Side-chain replacements in an antibody Fv modelled against a Pseudomonas Tox-REase-7 domain-containing protein

The starting design was an antibody Fv that sat against helices and adjoining loops of its target, a Tox-REase-7 domain-containing protein from Pseudomonas. All structures were predicted, and the binding outcomes were computed from them rather than measured.

Target sequence (possibly a single domain): MKFDGIEDINGITLIDRKTALTTFDKQIQSVQRVSAALKQNPGVKAVFEFPNQKAADRATDILVEQNIRNISVRVAP

Starting design: VH: EVKLVESGGGLVQPGGSLKLSCATSGFTFSNYNMYWVRQNSEKRLEWVAFILDENSRPFYADIVKGRFTISRDNAKNTLYLQMSRLKSEDTAMYYCTREVRVYNGDQGYPDSIADWGQGTLVTVSA VL: DIQMTQTTSSLSASLGDRVTISCRASQDISNELNWYQQKPDGTVKLLIFYTSNLESGVPSRFSGSGSGTDYSLTISNLEQEDIATYFCQQNYKYYWTFGGGTKLEIL

Backbone model:
Amino acid sequence: MKFDGIEDINGITLIDRKTALTTFDKQIQSVQRVSAALKQNPGVKAVFEFPNQKAADRATDILVEQNIRNISVRVAP
Amino acid sequence: EVKLVESGGGLVQPGGSLKLSCATSGFTFSNYNMYWVRQNSEKRLEWVAFILDENSRPFYADIVKGRFTISRDNAKNTLYLQMSRLKSEDTAMYYCTREVRVYNGDQGYPDSIADWGQGTLVTVSA
Amino acid sequence: DIQMTQTTSSLSASLGDRVTISCRASQDISNELNWYQQKPDGTVKLLIFYTSNLESGVPSRFSGSGSGTDYSLTISNLEQEDIATYFCQQNYKYYWTFGGGTKLEIL
């Protein structure tokens, strides 16, 4: 899997730029596979960057509903 | 040094309202998820609400949903809990907590609620 | 919801003793189990994270173990300062849940 960047502010965090996240089965399965791969090192997280607040809020709700704790969300216009 | 200082607790009648505050210092407040956790008279600990770092999206335990509002003011480094329509079962010590990545040596582990304030007591009594 | 059960609500022991506090989860939590100490004054501290890792400043007489659904906290060579209530907490799913606590008294 590919990530757009890395930062180490509160621990190692992998950065990936997204347009949107939806509840379609393929997208959920892909994010769950990313989360499982990250769990090979339990202290590693990813952050998904979205262009606006509406996309970020939807993604956050999906990640929480799917119990994906090692991927967080932020807005990056 | 990380500090979390709760205030705003007190005695209130059923149906009343209170607003709790948690003043924070010693860290970049906007970078961290924050939680309210309460301990009732039977000494049970339960989460009440949490608010995510950058997007400030709030989440609530079912038992407080619609009655409590968590919010944060990143400019003032302060977390809030607005409580409305209080019930006797809301009587508890309310703790402000911070979620952080935890480490053993260089090895990180999943984020944990590691920083706790001293608590502020809310008593709901007729 | 994941239910966390501490079947022993209180126990008494002597200085220098070794005690073990048990915690059971209603489902597999993959070692994402934390232990907290609450002193009599109400102060709460993280002791152990991810089953067995000691938080900074925690004495080595504290240890944690377990896997799957069954976890334990062991305190060896009990000292007066260990008078506290000990809570387990699942750190596996959003919407954290805690055990009911085990109050430790030293005779």

Binder residues carry the prefix H: (heavy chain) or L: (light chain), and target residues have no prefix. Numbering is sequential along each chain and follows no antibody scheme.

In the starting pose, CDR-H2 lay along the helix bearing Asp57, Thr60, Asp61 and Val64. CDR-H3 reached the stretch from Asn41 to Lys45, the light chain met Asn67, and both H:Glu99 and L:Glu32 formed salt bridges with Arg69. Each variant was built from and compared with the best design so far, termed the reference.

(1) According to the structural model, H:Arg57→Tyr + H:Pro110→Ile decreased binding to the target. H:Arg57 in CDR-H2 had formed salt bridges with Asp57 and Asp61, while H:Pro110 in CDR-H3 had rested on Pro42. The variant could not be placed reliably. Removing a positive charge from an acidic patch was a plausible cause, although the two replacements were not separated.

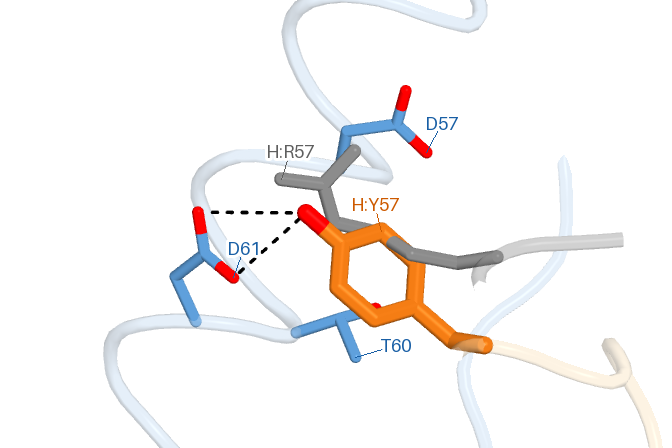
H:Arg57→Tyr beside Asp57, Thr60 and Asp61, with the old side chain in gray, the new one in orange and target residues in blue. Only one of the repeated predictions is pictured each time, with dashes for its possible hydrogen bonds; the text goes by what most predictions agree on, which may be fewer bonds.

(2) Should H:Gln107→His be adopted, the target was expected to be held more weakly. This CDR-H3 glutamine had formed a hydrogen bond with Asn41. A rigid imidazole may be a poor substitute for a flexible amide here, but the variant gave no dependable pose in which to check this.

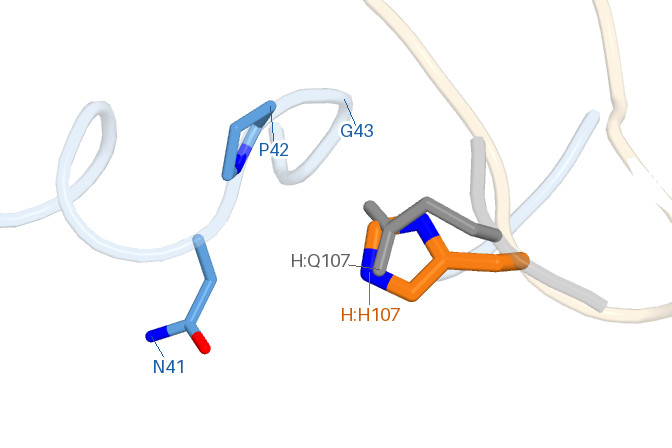
H:Gln107→His beside Asn41, Pro42 and Gly43.

(3) Under H:Arg57→Asn + L:Lys93→Arg, the predicted affinity moved sharply downward. H:Arg57 had paired with the helix aspartates, and L:Lys93 in CDR-L3 had lain against Asn67; the new contacts were uncertain. Short, neutral asparagine cannot form salt bridges, which may explain the decline, though the light-chain replacement could also have contributed.

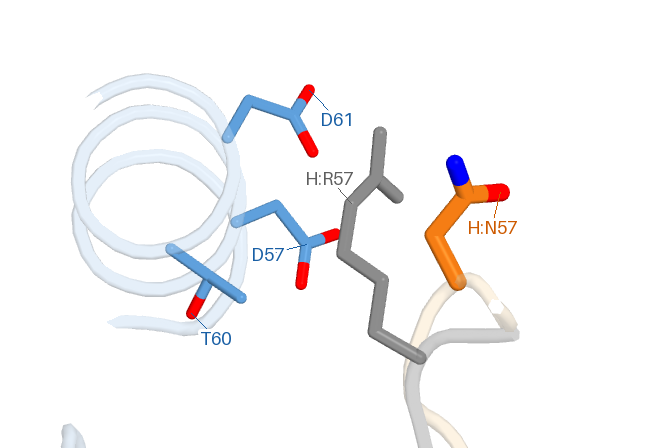
H:Arg57→Asn near Asp57, Thr60 and Asp61, with the variant superposed on the reference pose.

(4) For the H:Gly108→Asp variant, binding was predicted to deteriorate greatly. The backbone of this CDR-H3 glycine had been hydrogen-bonded to that of Gly43, and no trustworthy pose emerged after the replacement. So close an approach may leave little room for a charged side chain, or may need a loop shape that glycine adopts more easily.

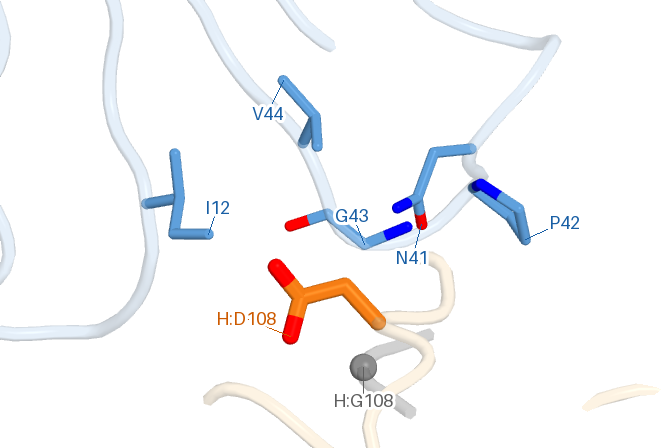
H:Gly108→Asp near Ile12 and Asn41 to Val44, with the variant superposed on the reference pose.

(5) According to the structural model, H:Arg101→Val decreased binding. The CDR-H3 arginine had packed against Gly11, Gly43 and Lys45 and donated hydrogen bonds to the backbones of Ile12 and Gly43. The variant's placement was unresolved. Valine removed a positive charge near Lys45, but the lost reach and hydrogen bonding presumably mattered more.

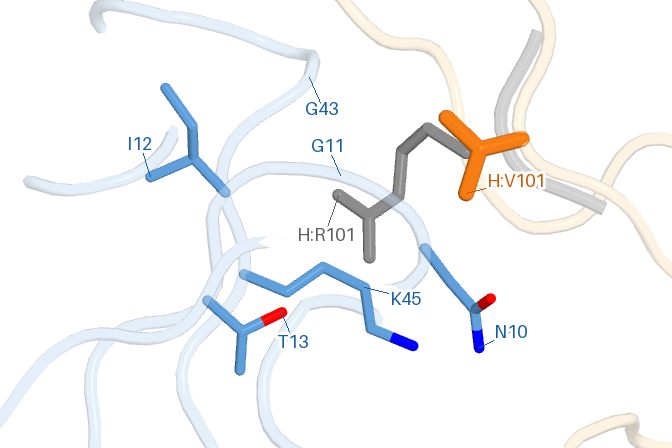
H:Arg101→Val near Gly11, Ile12, Gly43 and Lys45, with the variant superposed on the reference pose.

(6) Should H:Tyr103→Glu be adopted, the target was expected to be held about equally tightly. The CDR-H3 tyrosine had only grazed Asn10 and Gly11, whereas glutamate formed a hydrogen bond with Asn70 in a shifted pose. H:Tyr35 and H:Phe50 gained contacts with Arg69, while H:Pro110 left Pro42 and H:Arg101 left Lys45. Gains and losses apparently cancelled, and the starting design remained the reference.

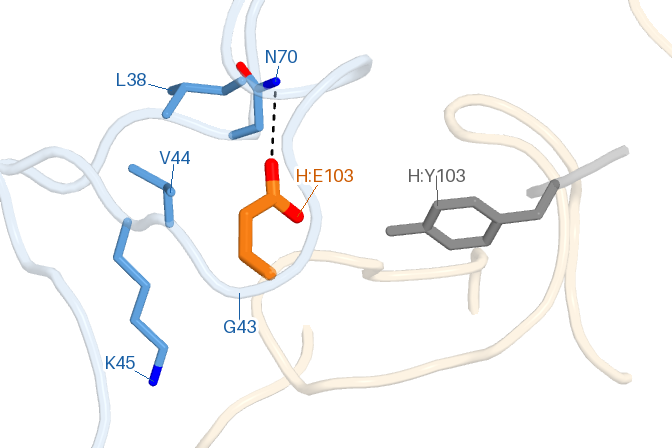
H:Tyr103→Glu near Leu38, Lys45 and Asn70, with the earlier binder superposed on the new pose.

(7) Under H:Glu54→Tyr, the computed affinity moved upward. The CDR-H2 glutamate had made only marginal contact with Arg74. Tyrosine packed against Thr60 on the helix and Ser72 and Val73 on a strand. Its ring probably covered surface that glutamate left unused, and removing a negative charge near the acidic helix may also have helped. This variant became the reference.

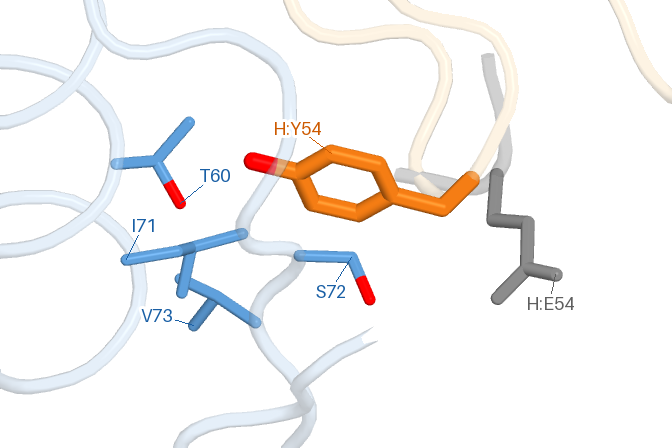
H:Glu54→Tyr near Thr60, Ile71, Ser72 and Val73, with the earlier binder superposed on the new pose.

(8) For the H:Gln107→Glu variant, modelled binding deteriorated. In the new reference the glutamine had no consistent contact with the target, and glutamate made none either. Elsewhere, H:Arg57 lost its salt bridge to Asp57, while H:Arg101 gained a hydrogen bond to Thr13 and L:Glu32 a salt bridge to Arg69. These mixed, indirect changes did not clearly explain the result.

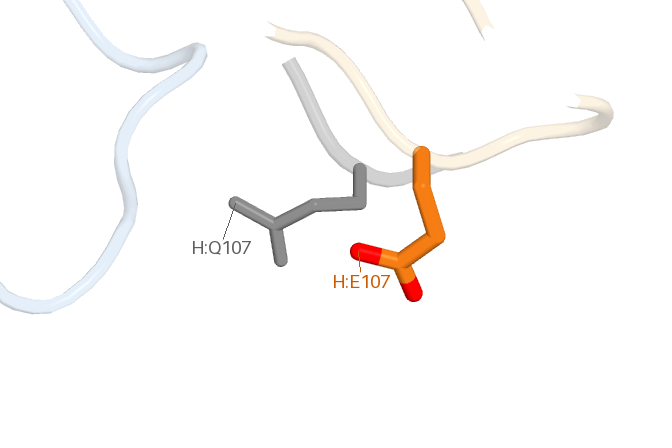
H:Gln107→Glu, with the earlier binder superposed on the new pose and no target residue near enough to draw.

(9) According to the structural model, H:Phe50→Arg + H:Phe59→Tyr greatly decreased binding. Both CDR-H2 phenylalanines had packed against Val64, and H:Phe59 also against Asp61. Arginine scarcely reached Val64, while tyrosine kept that contact but lost Asp61. A charge at a hydrophobic contact seemed the likelier problem, but neither replacement was tested alone.

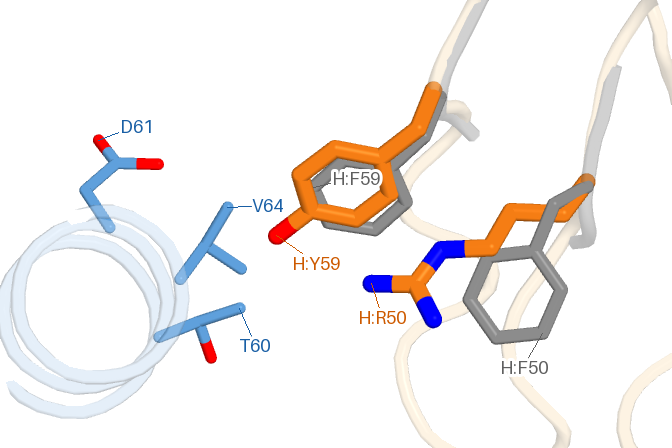
H:Phe50→Arg + H:Phe59→Tyr near Thr60, Asp61 and Val64, with the earlier binder superposed on the new pose.

(10) Should L:Asn91→Met be adopted, the target was expected to be held about as tightly as before. This CDR-L3 position kept its backbone hydrogen bond to Asn67, but its bond to Arg69 disappeared, as did that between the H:Asp111 backbone and Arg69. Those bonds apparently contributed little net benefit. The replacement was not retained.

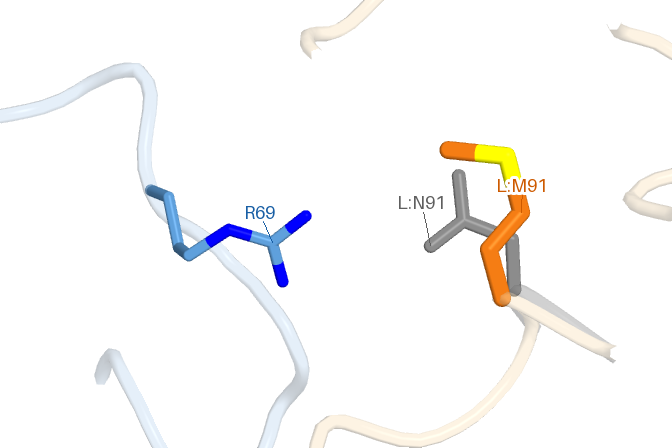
L:Asn91→Met beside Arg69.

(11) Under H:Arg57→Leu + H:Ser112→Thr, the predicted affinity moved steeply downward. H:Arg57 had still bridged Asp57 and Asp61, whereas H:Ser112 in CDR-H3 had no stable target contact. No reliable pose was obtained. As in variants 1 and 3, a neutral residue facing the aspartates was the natural suspect, although threonine might have disturbed its own loop.

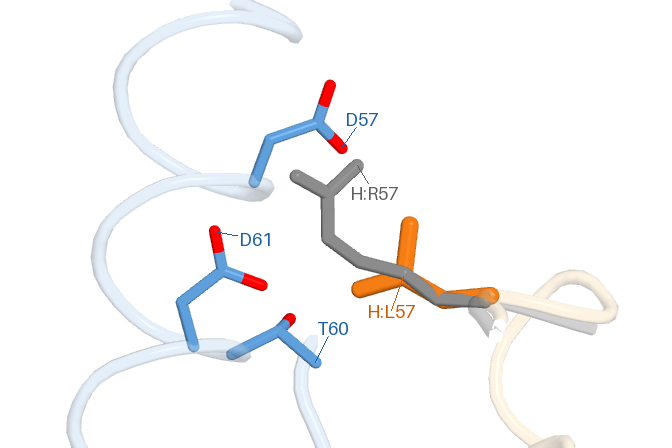
H:Arg57→Leu near Asp57, Thr60 and Asp61, with the variant superposed on the reference pose.

(12) For the H:Pro110→Gln variant, binding was predicted to improve. Proline had by now only brushed Lys39, and glutamine made similarly faint contact with Lys39 and Asn70. H:Asp111 and L:Trp96 each lost a contact with Arg69, so the contacts did not account for the gain. Release of proline's backbone constraint may have let CDR-H3 settle more favorably. The replacement joined H:Tyr54 in the reference.

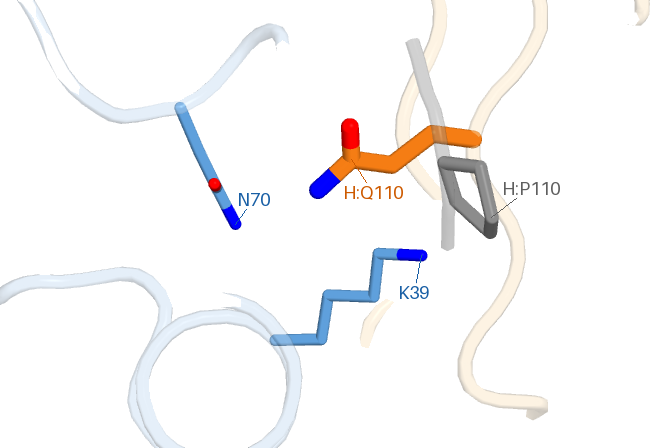
H:Pro110→Gln beside Lys39 and Asn70.

(13) According to the structural model, L:Asn91→Met, repeated on the updated reference, left binding essentially unaffected. Asparagine had bonded to Arg69 through both backbone and side chain, whereas methionine made a backbone hydrogen bond to Asn67. A new salt bridge from H:Asp111 to Arg69 and packing of H:Arg101 against Asn70 may have compensated. The reference kept its asparagine.

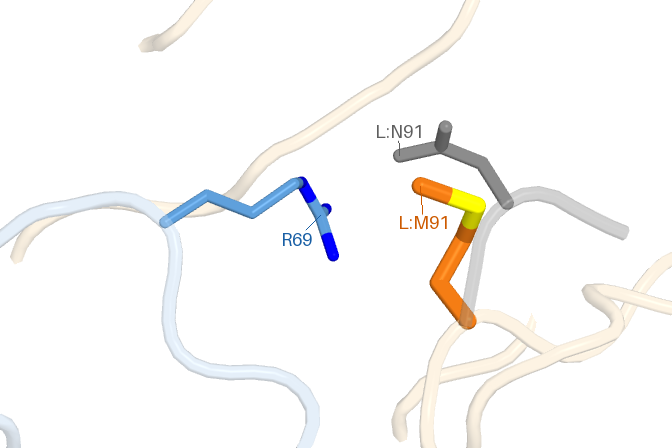
L:Asn91→Met beside Arg69.

(14) Should H:Asn55→Asp be adopted, the target was expected to be held far more weakly. The CDR-H2 asparagine had formed a hydrogen bond with Thr60. Aspartate lost it and placed a negative charge close to Asp57. Nearby, H:Arg57 and H:Phe59 lost packing against the helix aspartates, although H:Tyr54 and H:Arg57 gained hydrogen bonds. Because asparagine and aspartate are almost the same size, charge repulsion was the likeliest explanation.

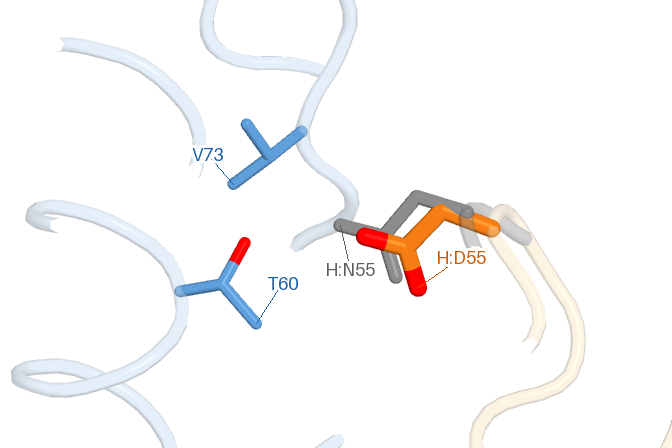
H:Asn55→Asp beside Thr60 and Val73.

(15) Under H:Tyr54→Val, the modelled affinity moved far downward. Tyrosine had covered Ser72 and Val73, while valine reached only Ser72. Taken with variant 7, this suggested that a small hydrophobic residue was insufficient and that the side chain had to extend to Val73.

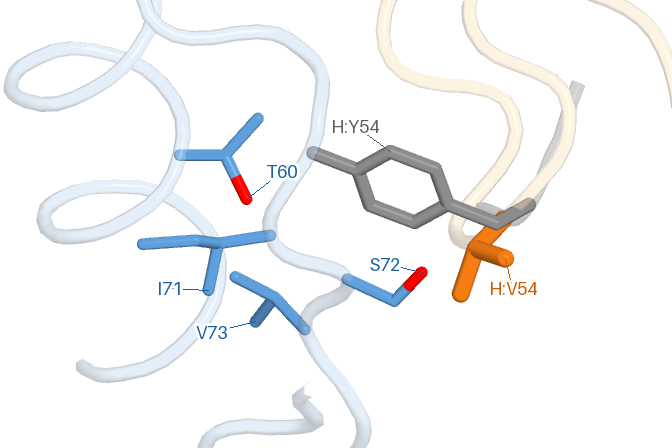
H:Tyr54→Val beside Thr60, Ile71, Ser72 and Val73.

(16) For the L:Lys93→Leu + L:Tyr95→Gly variant, computed binding improved. Both CDR-L3 positions nevertheless gave up contacts. Lysine had packed against Asn67 and made a backbone hydrogen bond to Arg69, whereas leucine only skimmed Asn67. Tyrosine had touched Val64 and bonded to Glu65, whereas glycine had no lasting contact. Meanwhile, H:Phe59 gained packing against Thr60, and H:Tyr109 against Leu38 and Lys39. A less bulky CDR-L3 may have let the heavy chain seat more closely, though neither replacement could be credited alone. Both entered the reference.

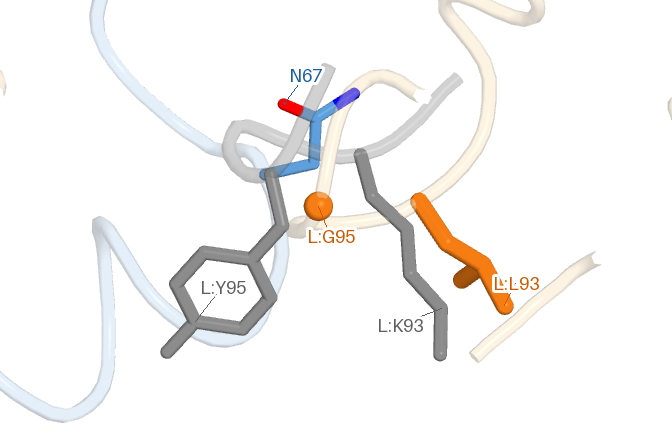
L:Lys93→Leu + L:Tyr95→Gly near Asn67, with the earlier binder superposed on the new pose.

(17) According to the structural model, L:Asn91→His + L:Tyr94→Phe decreased binding. Little was lost in CDR-L3 itself: histidine kept the backbone bond to Asn67 and added a hydrogen bond to Arg69, and phenylalanine lay against Val64 and Glu65 as tyrosine had. H:Leu52 and H:Arg101 also gained contacts with Arg69. However, H:Tyr103 left Pro42, and H:Tyr109 left Leu38 and Lys39. That CDR-H3 packing may have been worth more than the added contacts.

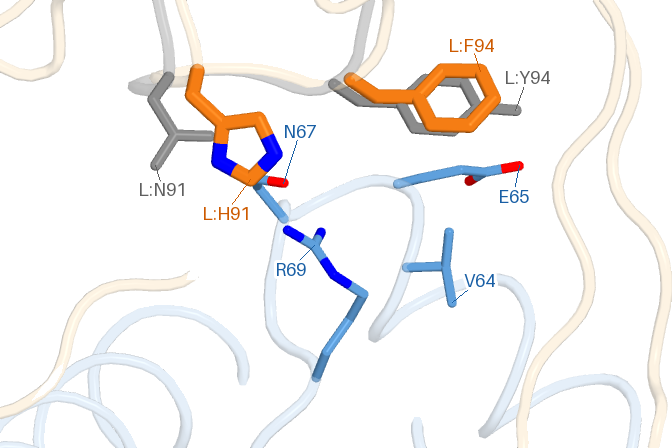
L:Asn91→His + L:Tyr94→Phe beside Val64, Glu65, Asn67 and Arg69.

(18) Should H:Tyr54→Trp + H:Arg57→Lys be adopted, the target was expected to be held more weakly. Tryptophan retained Ser72 but lost Val73. Lysine kept the salt bridge to Asp61 but exchanged that to Asp57 for a hydrogen bond to its backbone. Despite gains around Arg69 and Glu65, H:Phe59 left Thr60, and H:Tyr109 lost its Leu38 packing and backbone bond to Lys39. Conserving aromaticity and charge was apparently not enough, though each replacement's share was unknown.

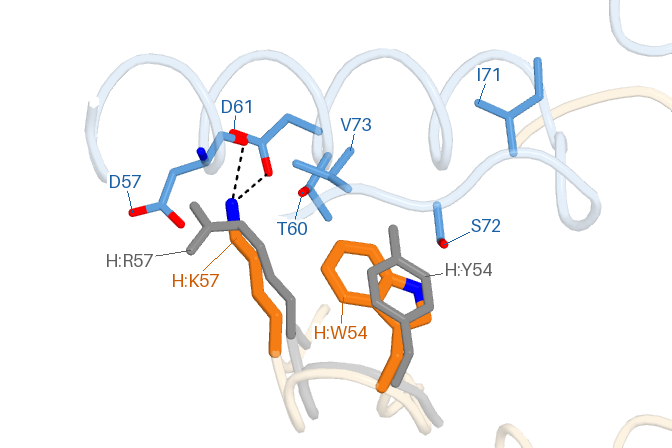
H:Tyr54→Trp + H:Arg57→Lys beside Asp57, Thr60, Asp61, Ser72 and Val73.

The best design overall was variant 16, carrying H:Glu54→Tyr + H:Pro110→Gln + L:Lys93→Leu + L:Tyr95→Gly. It was predicted to bind far better than the starting design, and its interface was modelled with confidence.

Final design: VH: EVKLVESGGGLVQPGGSLKLSCATSGFTFSNYNMYWVRQNSEKRLEWVAFILDYNSRPFYADIVKGRFTISRDNAKNTLYLQMSRLKSEDTAMYYCTREVRVYNGDQGYQDSIADWGQGTLVTVSA VL: DIQMTQTTSSLSASLGDRVTISCRASQDISNELNWYQQKPDGTVKLLIFYTSNLESGVPSRFSGSGSGTDYSLTISNLEQEDIATYFCQQNYLYGWTFGGGTKLEIL

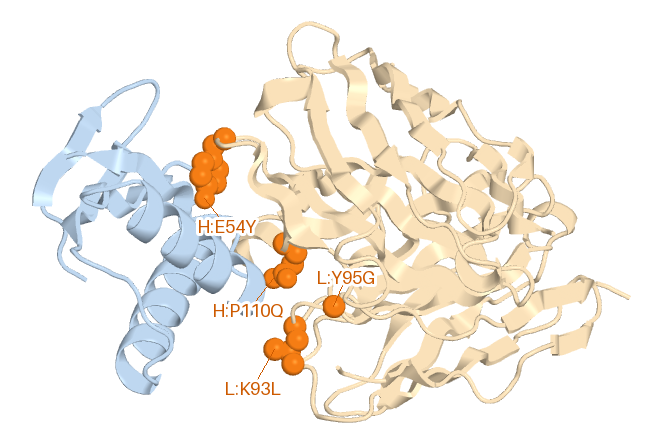
The whole final complex, with the target in pale blue, the binder in pale orange and side chains that differ from the start as orange spheres.

For this target, the predictions favored a CDR-H2 matched to the acidic helix and neighboring strand. That meant H:Arg57 to bridge Asp57 and Asp61, H:Tyr54 to span Ser72 and Val73, and hydrophobic H:Phe50, H:Leu52 and H:Phe59 around Val64. In CDR-H3 they favored H:Gln110 over proline, in a pose where H:Tyr109 covered Leu38, Lys39, Pro42 and Asn70 and H:Glu99 paired with Arg69; those two binder residues were never varied. The preferred CDR-L3 combined L:Leu93 with L:Gly95, laid L:Tyr94 against Val64 and Glu65, and held Asn67 through L:Trp96 and the backbones of L:Asn91 and L:Tyr92.

The predictions disfavored acidic replacements of H:Asn55, H:Gln107 and H:Gly108, histidine in place of H:Gln107, and valine in place of H:Tyr54 or H:Arg101. They also disfavored every variant lacking H:Arg57, although each carried a second replacement, as well as the paired changes at H:Phe50 and H:Phe59 and at L:Asn91 and L:Tyr94. Added contacts with Arg69 were a poor guide to predicted affinity, which appeared to depend more on complementary charge at the helix and well-fitted aromatic packing by the heavy chain.